The target is the ATP-binding protein of an efflux ABC transporter.

Target sequence: MIEVRGLRKSIRNGARTVEILRGIDFTVPQGQFVAIMGASGSGKSTLLGLLAGLDSPSEGDVILDGVSIAHLAEDKLAEVRGRKIGFVFQSYQLIPTLTALENVLLPYELNASGNGRRKALELLDAVGLSDRLQHYPVQLSGGEQQRVALARAFVLDPPIVLADEPTGNLDSRNGKHVLDLLTTRQRDSSTTLVMVTHDPQIAAQADRQIHMRDGVVVADQLAAEEA

Starting binder sequence: MMEDIFFRYLFDEIAYLLRKHPKKFSRKIKRLFKALEKLYRELEEERRRRRDDHDDDDDDDEKLEELQAEAQEAMAELIKDIRRSRREEEA

A model of the two together, with the target as the first chain:
């Protein structure tokens, strides 16, 4: 489902070049939940942006569902992102002038034909927000906002979901709830999930952990199958 | 921070939508998008400057926060106008 091949990312810092990613290689099969672990500055956020097609690598390639994206023209890249990728972010990223329902519908309205309302209602019901459809983000708790963002990420039934610290702003109870909803939906839809996190307890629920440091993979571990 | 990825996604998707349907959207929507494009360029320049500047400033500078907030507000307004325009087309 996802292939990362010799992926490098460098930026100019004054007269010198700083390598953020220094040759990343891995493959994620369809339906796998992968946690990418690492300290601040390890390159995990840069890697996520490259997987999202929102930045270009300096070398190497990213292949999403058989489509090489590293050098796609902007229009083709927008098609791939809009159809294949859902996003979940630490800070929710809801549009404040849109209701919960309108936020969930947004990817559908930008990228699909037809009426996504039934799907959005199903997803909002699945995350326990059927009574909050017309609420604006300011009227929602952090846990509720993240559940709206979760519904939004799945509205197009994307084969890939990218999550960046999806429970990082939540207390432990709300974080567990959001994580349970995310992983339940991921398994029910056979969605390939790549999650960046620093929390070992969250990573323990993944099928696989990839540990990064200083722009390289330092460990790649399959979780023990359940007891 | 990673809070930009979703807005960069929205920016790119709206750019594609406007290019795909060049006559469907008003000059107001296109002007709003151009203003947002300028804000995003300023935001990217500010972020690149901070990366290039290995540790020149303590970065308590509120310029980055103001640019981010301004871009978010402009994005929200643009999306409202696009949604209104699409509903008129369906009627």
């Amino acid at each position: 489902m996802i292939e990362v091949r010799g992926l490098r990312k460098s930026i100019r810092n004054g007269a010198r070049t700083v390598e953020i990613l220094r040759g990343i290689d891995f493959t994620v099969p369809q339906g796998q939940f992968v946690a990418i672990m690492g300290a601040s500055g390890s390159g995990k956020s840069t890697l996520l942006g490259l997987l999202a097609g929102l930045d270009s690598p300096s070398e190497g390639d990213v292949i999403l569902d058989g489509v090489s994206i590293a050098h796609l023209a902007e229009d083709k890249l927008a098609e791939v992102r809009g159809r294949k990728i859902g996003f979940v972010f630490q800070s929710y990223q809801l549009i404040p002038t849109l209701t919960a329902l309108e936020n969930v519908l947004l990817p559908y309205e930008l990228n699909a034909s037809g009426n996504g309302r039934r799907k959005a209602l199903e997803l909002l019901d699945a995350v326990g927000l059927s009574d909050r459809l017309q609420h604006y983000p300011v009227q929602l708790s952090g846990g509720e906002q993240q559940r709206v963002a979760l519904a939004r990420a799945f509205v197009l039934d994307p084969p890939i979901v990218l999550a960046d610290e999806p429970t990082g702003n939540l207390d432990s109870r709300n974080g567990k709830h959001v994580l349970d909803l995310l992983t339940t939906r991921q398994r029910d839809s056979s969605t390939t999930l790549v999650m960046v996190t620093h929390d070992p307890q969250i990573a323990a629920q993944a099928d696989r952990q990839i540990h990064m440091r200083d722009g390289v993979v330092v460990a790649d571990q399959l979780a023990a199958e359940e007891a | 921070m990673m809070e930009d990825i979703f807005f960069r996604y929205l920016f790119d998707e709206i750019a594609y939508l406007l290019r795909k349907h060049p006559k469907k959207f008003s000059r107001k929507i296109k002007r709003l998008f151009k203003a947002l494009e300028k804000l995003y360029r300023e935001l990217e320049e500010e972020r690149r400057r901070r990366r290039d500047d290995h540790d020149d400033d303590d970065d308590d500078d509120e310029k980055l926060e103001e640019l981010q907030a301004e871009a978010q507000e402009a994005m929200a307004e643009l999306i409202k106008d696009i949604r209104r325009s699409r509903r008129e087309e369906e009627a």

All structures and binding outcomes described here are computational predictions, and none has been measured.

Step 1 changes the binder from Y to W at position 9 and from R to F at position 83, and the pair is predicted to stabilize the complex. In helix 1, W9 keeps the tyrosine's packing on target L54 and F87 and trades a hydrogen bond with N111 for contact with L110. In helix 3, F83 gives up the arginine's salt bridges to target E102 and E109 but lies against both residues and against L98, L105 and L106. Covering these leucines may be worth more than the lost polar bonds, although the two contributions cannot be separated. This variant becomes the parent sequence.

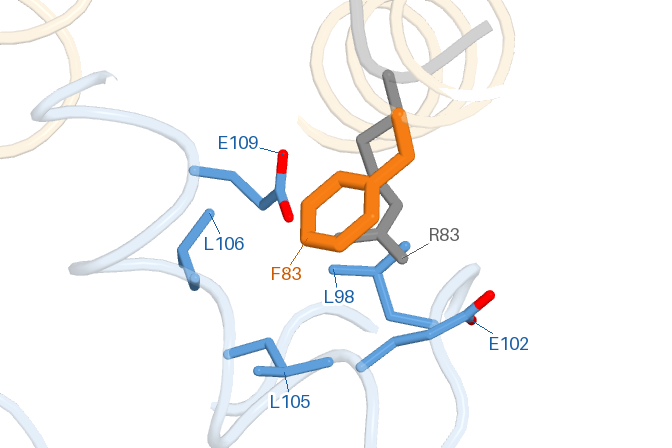
R to F at position 83, with the old side chain in gray, the new one in orange and target L98, E102, L105, L106 and E109 in blue. Only one of the repeated predictions is pictured each time, with dashes for its possible hydrogen bonds; the text goes by what most predictions agree on, which may be fewer bonds.

In step 2, F to D at position 6 with R to Q at position 51 ranks far lower than the parent sequence. Binder F6 sits against target F89, Q93, I95 and R152, whereas D6 holds no lasting contact and the binder shifts on the target. Position 51, in helix 2, only grazes the region around target N13 in either form, so loss of the aromatic ring is the likelier cause. Neither mutation is kept.

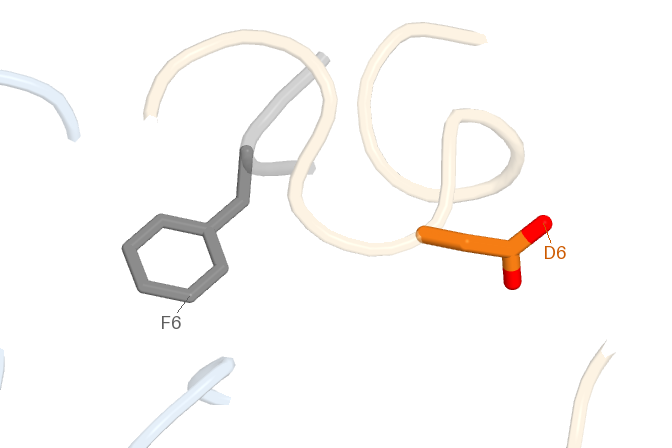
F to D at position 6, with the old binder laid onto the new pose and no target residue near enough to be drawn.

Step 3 combines I to E at position 14 with R to K at position 19 and is predicted to be very harmful. The variant cannot be placed reliably on the target, so its contacts are unknown. In the parent sequence, binder I14 brushes target L110 and binder R19 forms a salt bridge with target D75. Lysine preserves the positive charge, which suggests that putting an acid beside the leucine is the more disruptive change. The parent sequence stands.

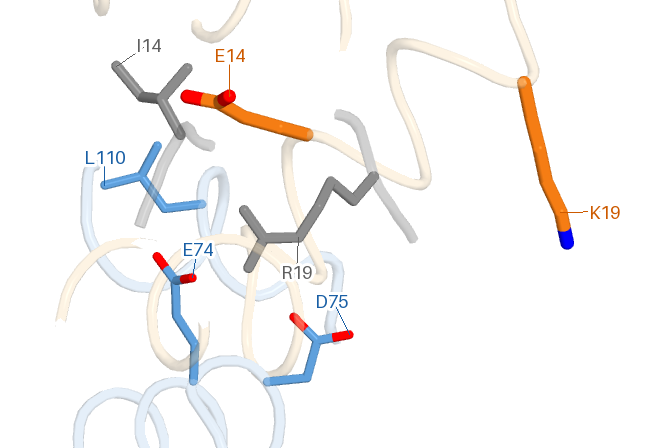
R to K at position 19 and I to E at position 14, laid onto the earlier pose beside target E74, D75 and L110.

Step 4, L to Y at position 17, ranks lower and is dropped. Both side chains rest on target L110. The variant adds hydrogen bonds from binder E13 to target N111 and from binder K20 to the L110 backbone, but binder A76 loses its hold on target P96 and T97. The larger ring may favor the contacts of helix 1 at the expense of those of helix 3.

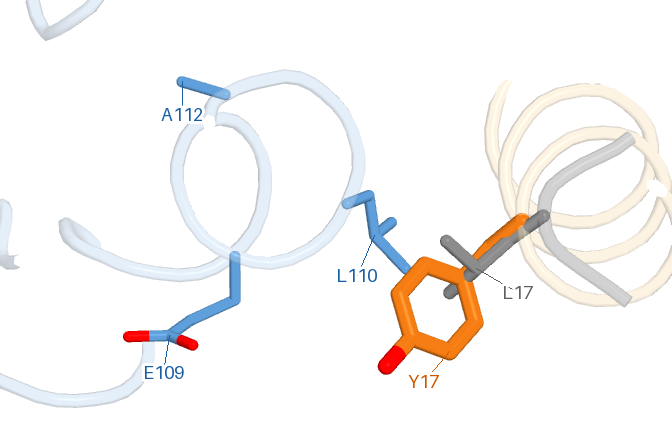
L to Y at position 17, with target E109, L110 and A112.

Step 5 introduces A to L at position 76 and R to K at position 86, which together are predicted to destabilize the complex. Binder A76 fits against target P96 and T97, with a backbone hydrogen bond to T97. L76 touches I95 and P96 instead, and binder K80 also loses T97, as though the bulkier side chain holds the helix off this loop. K86 fails to maintain the arginine's salt bridge with target E109. Either loss could matter, and both mutations are discarded.

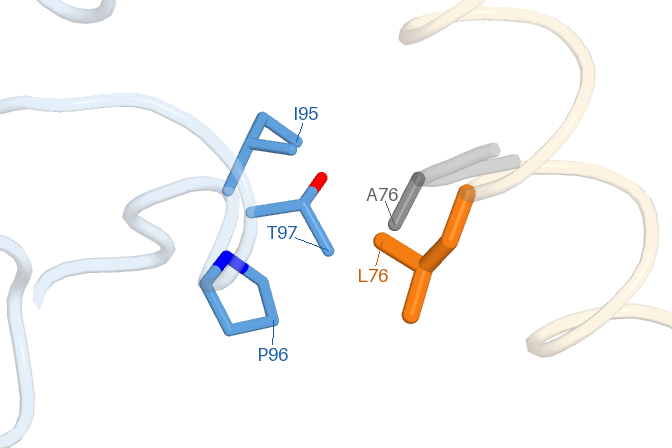
A to L at position 76, with target I95, P96 and T97.

In step 6, F to T at position 6 accompanies A to L at position 76, and the variant ranks far lower. Binder T6 touches and hydrogen-bonds to target Q93 but leaves F89, I95 and R152 uncovered. New hydrogen bonds from binder E3 to target S91 and Q93 evidently do not compensate. L76 behaves as in step 5, so the steeper fall points toward the missing phenylalanine. The parent sequence is retained.

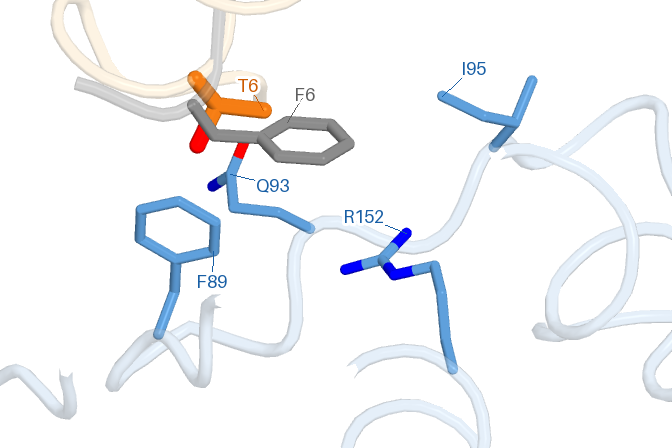
F to T at position 6, with target F89, Q93, I95 and R152.

Step 7 makes a single mutation, R to Y at position 19, which is predicted to be harmless but brings no clear gain. The salt bridge to target D75 disappears, and the tyrosine finds no steady partner. That bridge therefore seems to contribute little, which fits the suspicion that E14 is the main problem in step 3. The parent sequence keeps R19.

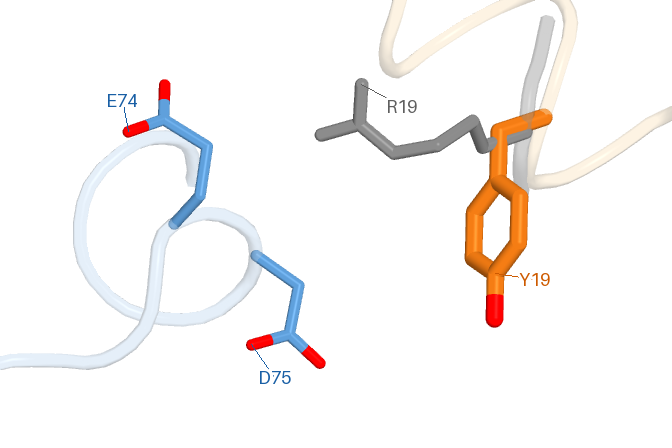
R to Y at position 19, with target E74 and D75.

Step 8 pairs E to M at position 13 with K to R at position 20 and ranks higher. Binder E13 forms a salt bridge with target R81, while M13 settles against A78, G82 and L110, a nonpolar surface that plausibly suits its flexible, uncharged side chain. Binder R20 hydrogen-bonds to the backbone of target N111, where the lysine has no regular contact, and binder W9 now packs on R81. The gain may come from either mutation, and both enter the parent sequence.

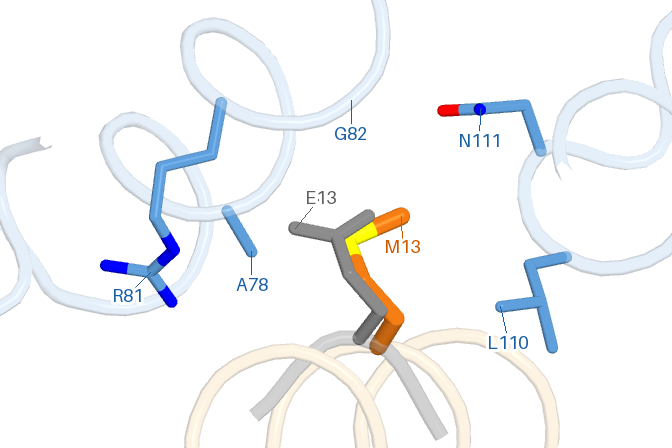
E to M at position 13, with target A78, R81, G82, L110 and N111.

Step 9, I to M at position 5 plus W to E at position 9, is predicted to be harmful. Binder I5 contacts target G49, L54 and F89, of which M5 retains only L54. E9 makes only glancing contact where the tryptophan covers target L54, R81, F87 and L110, and it forms no salt bridge with R81. Both mutations thin the hydrophobic packing, which probably explains the decline, and neither is carried forward.

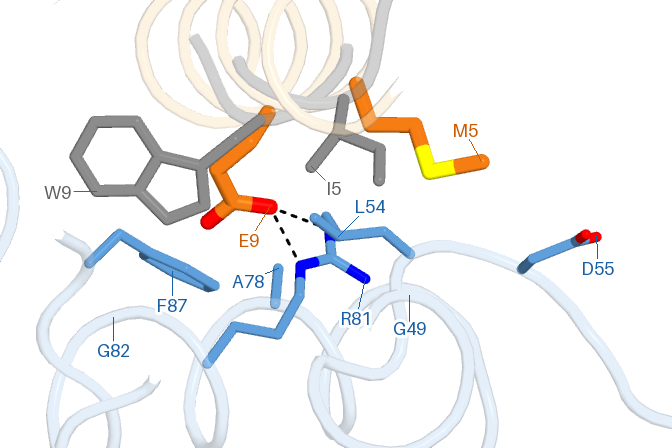
W to E at position 9 and I to M at position 5, with target residues including G49, L54, R81, G82 and F87.

In step 10, F to Y at position 83 is predicted to destabilize the complex. The tyrosine keeps most of the ring's contacts and adds hydrogen bonds to the backbone of target E102 and L106, but it loses L105. With no accompanying mutation, the decline can be assigned to the added hydroxyl, which may cost more to bury among leucines than its bonds return. F83 stays.

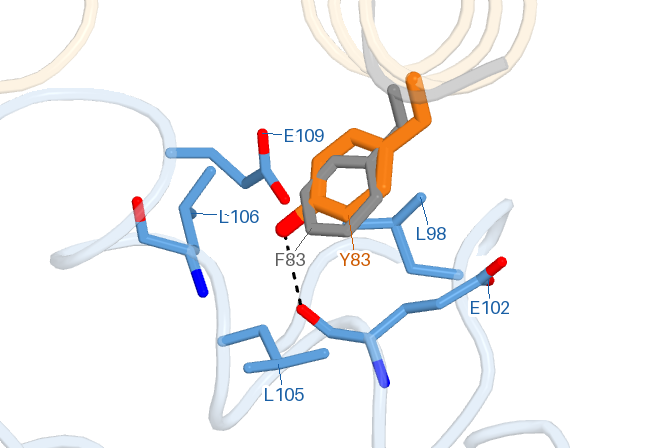
F to Y at position 83, with target L98, E102, L105, L106 and E109.

Step 11 changes I to F at position 14 and R to V at position 86, and the result ranks far below the parent sequence. Binder R86 packs on target E109 and A112 and binds E109 through a salt bridge and a hydrogen bond to its backbone, whereas V86 scarcely reaches it. F14 presses on target L110 while binder W9 loses that contact, so the new ring may crowd out the tryptophan. The blame cannot be divided from this variant, which is set aside.

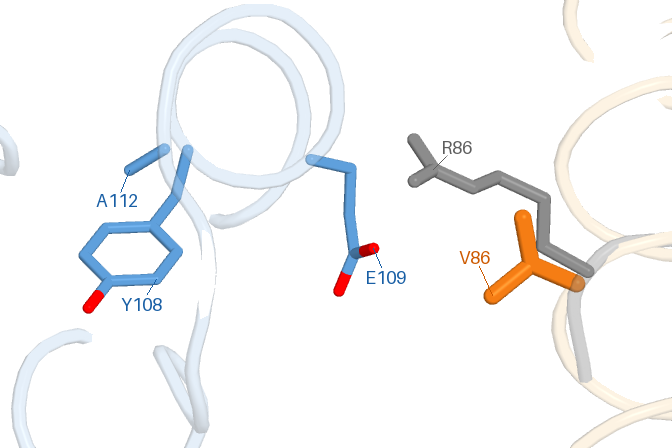
R to V at position 86, with target Y108, E109 and A112.

Step 12 brings L to W at position 10 together with F to H at position 83 and is predicted to be harmful. Binder H83 hydrogen-bonds to target E102 and E109 but no longer covers L105 or L106. W10 reaches target L106, P107, L110 and R152, where the leucine makes only light contact, yet binder F6, W9 and M13 lose R152, L110 and G82, respectively. Crowding at position 10 and polarity at position 83 are both plausible causes, and the parent sequence is unchanged.

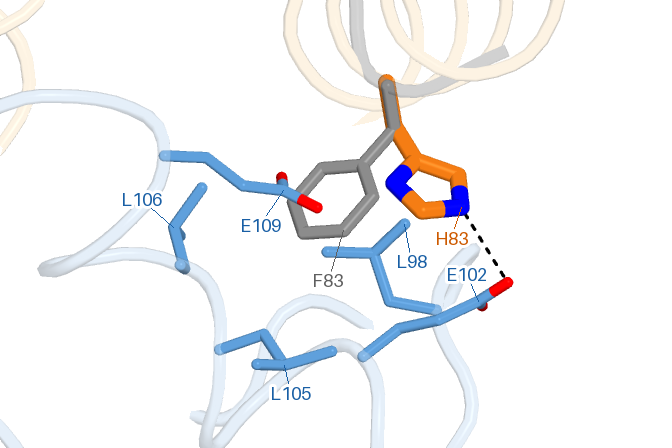
F to H at position 83, with target L98, E102, L105, L106 and E109.

In step 13, F to H at position 6 and R to N at position 8 give a much lower ranking, and no dependable binding pose emerges. In the parent sequence, binder R8 lies on target L54 and hydrogen-bonds to its backbone. Asparagine may be too short to do this, and histidine may be too polar to replace F6 between target F89 and I95, but there are no new contacts to confirm either idea. Both mutations are rejected.

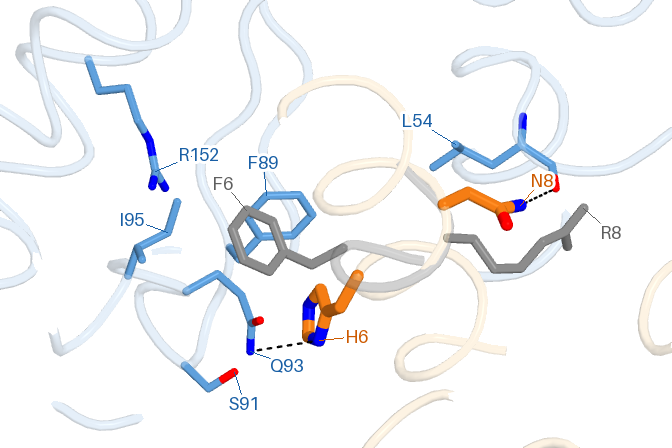
F to H at position 6 and R to N at position 8, with target L54, F89, S91, Q93, I95 and R152.

Step 14, F to L at position 6 with R to E at position 84, ranks lower and is not adopted. Binder L6 keeps target F89 and Q93 but misses I95 and R152, and binder W9 slips off L54 and L110. E84 removes a salt bridge with target E102 and puts a like charge in its place. The decline is milder than in the variants with D, T or H at position 6, suggesting that leucine partly substitutes for the ring, though the accompanying mutations differ.

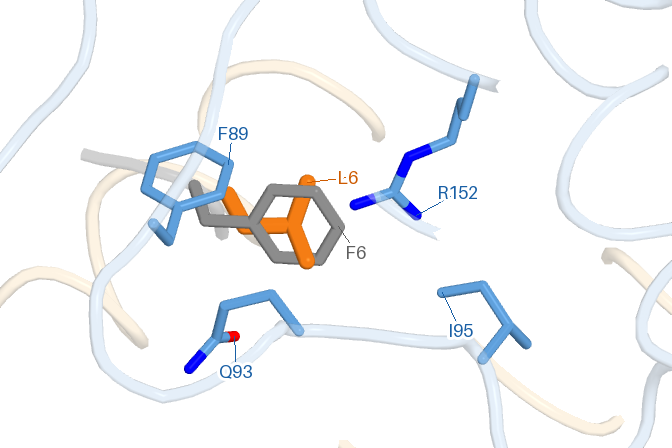
F to L at position 6, with target F89, Q93, I95 and R152.

Step 15 combines Y to H at position 16 and R to A at position 86, leaving the ranking essentially unchanged. Binder H16 rests on target D75 and A78 as the tyrosine does, while A86 gives up the bonds to target E109. Unless the two effects cancel, the arginine is dispensable. This shifts suspicion toward L76 in step 5 and toward F14 in step 11, although valine's poor fit in helices could also matter there. The parent sequence remains as it is.

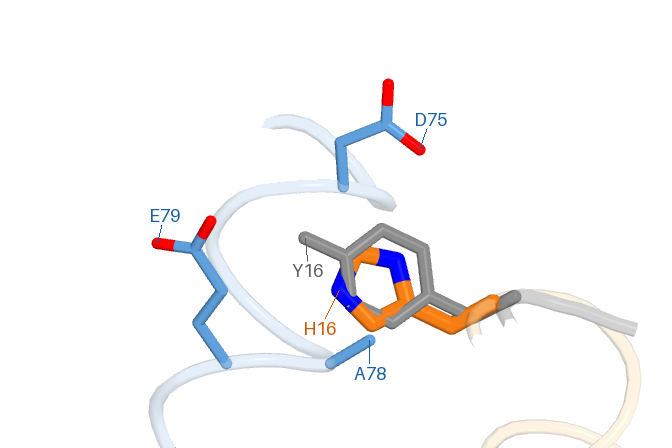
Y to H at position 16, with target D75, A78 and E79.

In step 16, D to L at position 12 is predicted to be helpful. Binder D12 forms a salt bridge with target R81 but also sits close to the negatively charged E74. L12 keeps the packing on R81, presumably along the nonpolar part of that side chain, and removes the clash of charges. These benefits appear to outweigh the lost bridge, and the mutation joins the parent sequence.

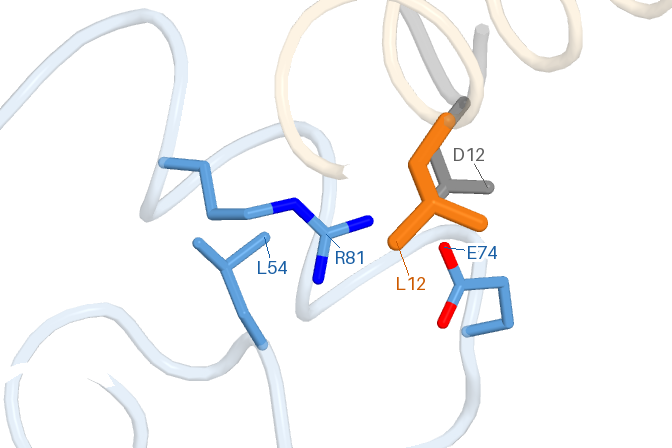
D to L at position 12, with target L54, E74 and R81.

The best design overall carries W9, L12, M13, R20 and F83, from steps 1, 8 and 16. It ranks far higher than the starting binder, and its interface is predicted with confidence.

Final binder sequence: MMEDIFFRWLFLMIAYLLRRHPKKFSRKIKRLFKALEKLYRELEEERRRRRDDHDDDDDDDEKLEELQAEAQEAMAELIKDIFRSRREEEA

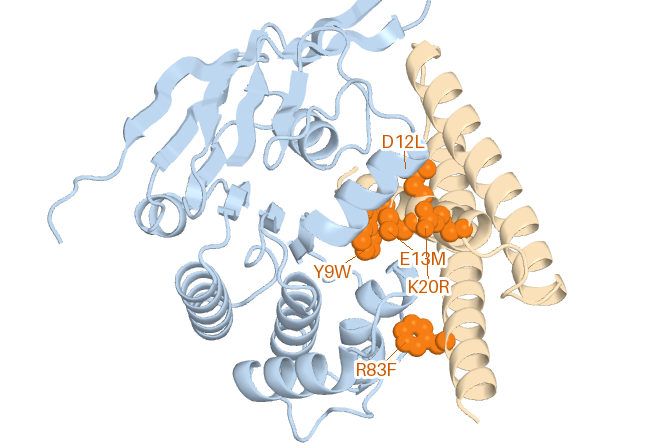
The whole final complex, with the target in pale blue, the binder in pale orange and the side chains that differ from the start as orange spheres.

Against this target, the predictions favor close nonpolar packing from binder helices 1 and 3. Helix 1 does best with phenylalanine at position 6, against target F89, Q93, I95 and R152, and tryptophan at position 9, across L54, R81, F87 and L110. Binder I5 and R8 support these at target L54, and uncharged L12 and M13 cover the surface around target R81. In helix 3, the predictions favor phenylalanine at position 83, over target L98, L105 and L106, and a small residue at position 76, beside P96 and T97. Many of these preferences are inferred from paired mutations, while those at positions 12 and 83 have support from single ones.

The predictions disfavor smaller or polar replacements at binder positions 6 and 9, polar rings at 83, acids at 12 and 14, and probably extra bulk at 10, 14 and 17 near target L110. The salt bridges from positions 19 and 86 appear optional, and new hydrogen bonds are not expected to repay the loss of hydrophobic contact.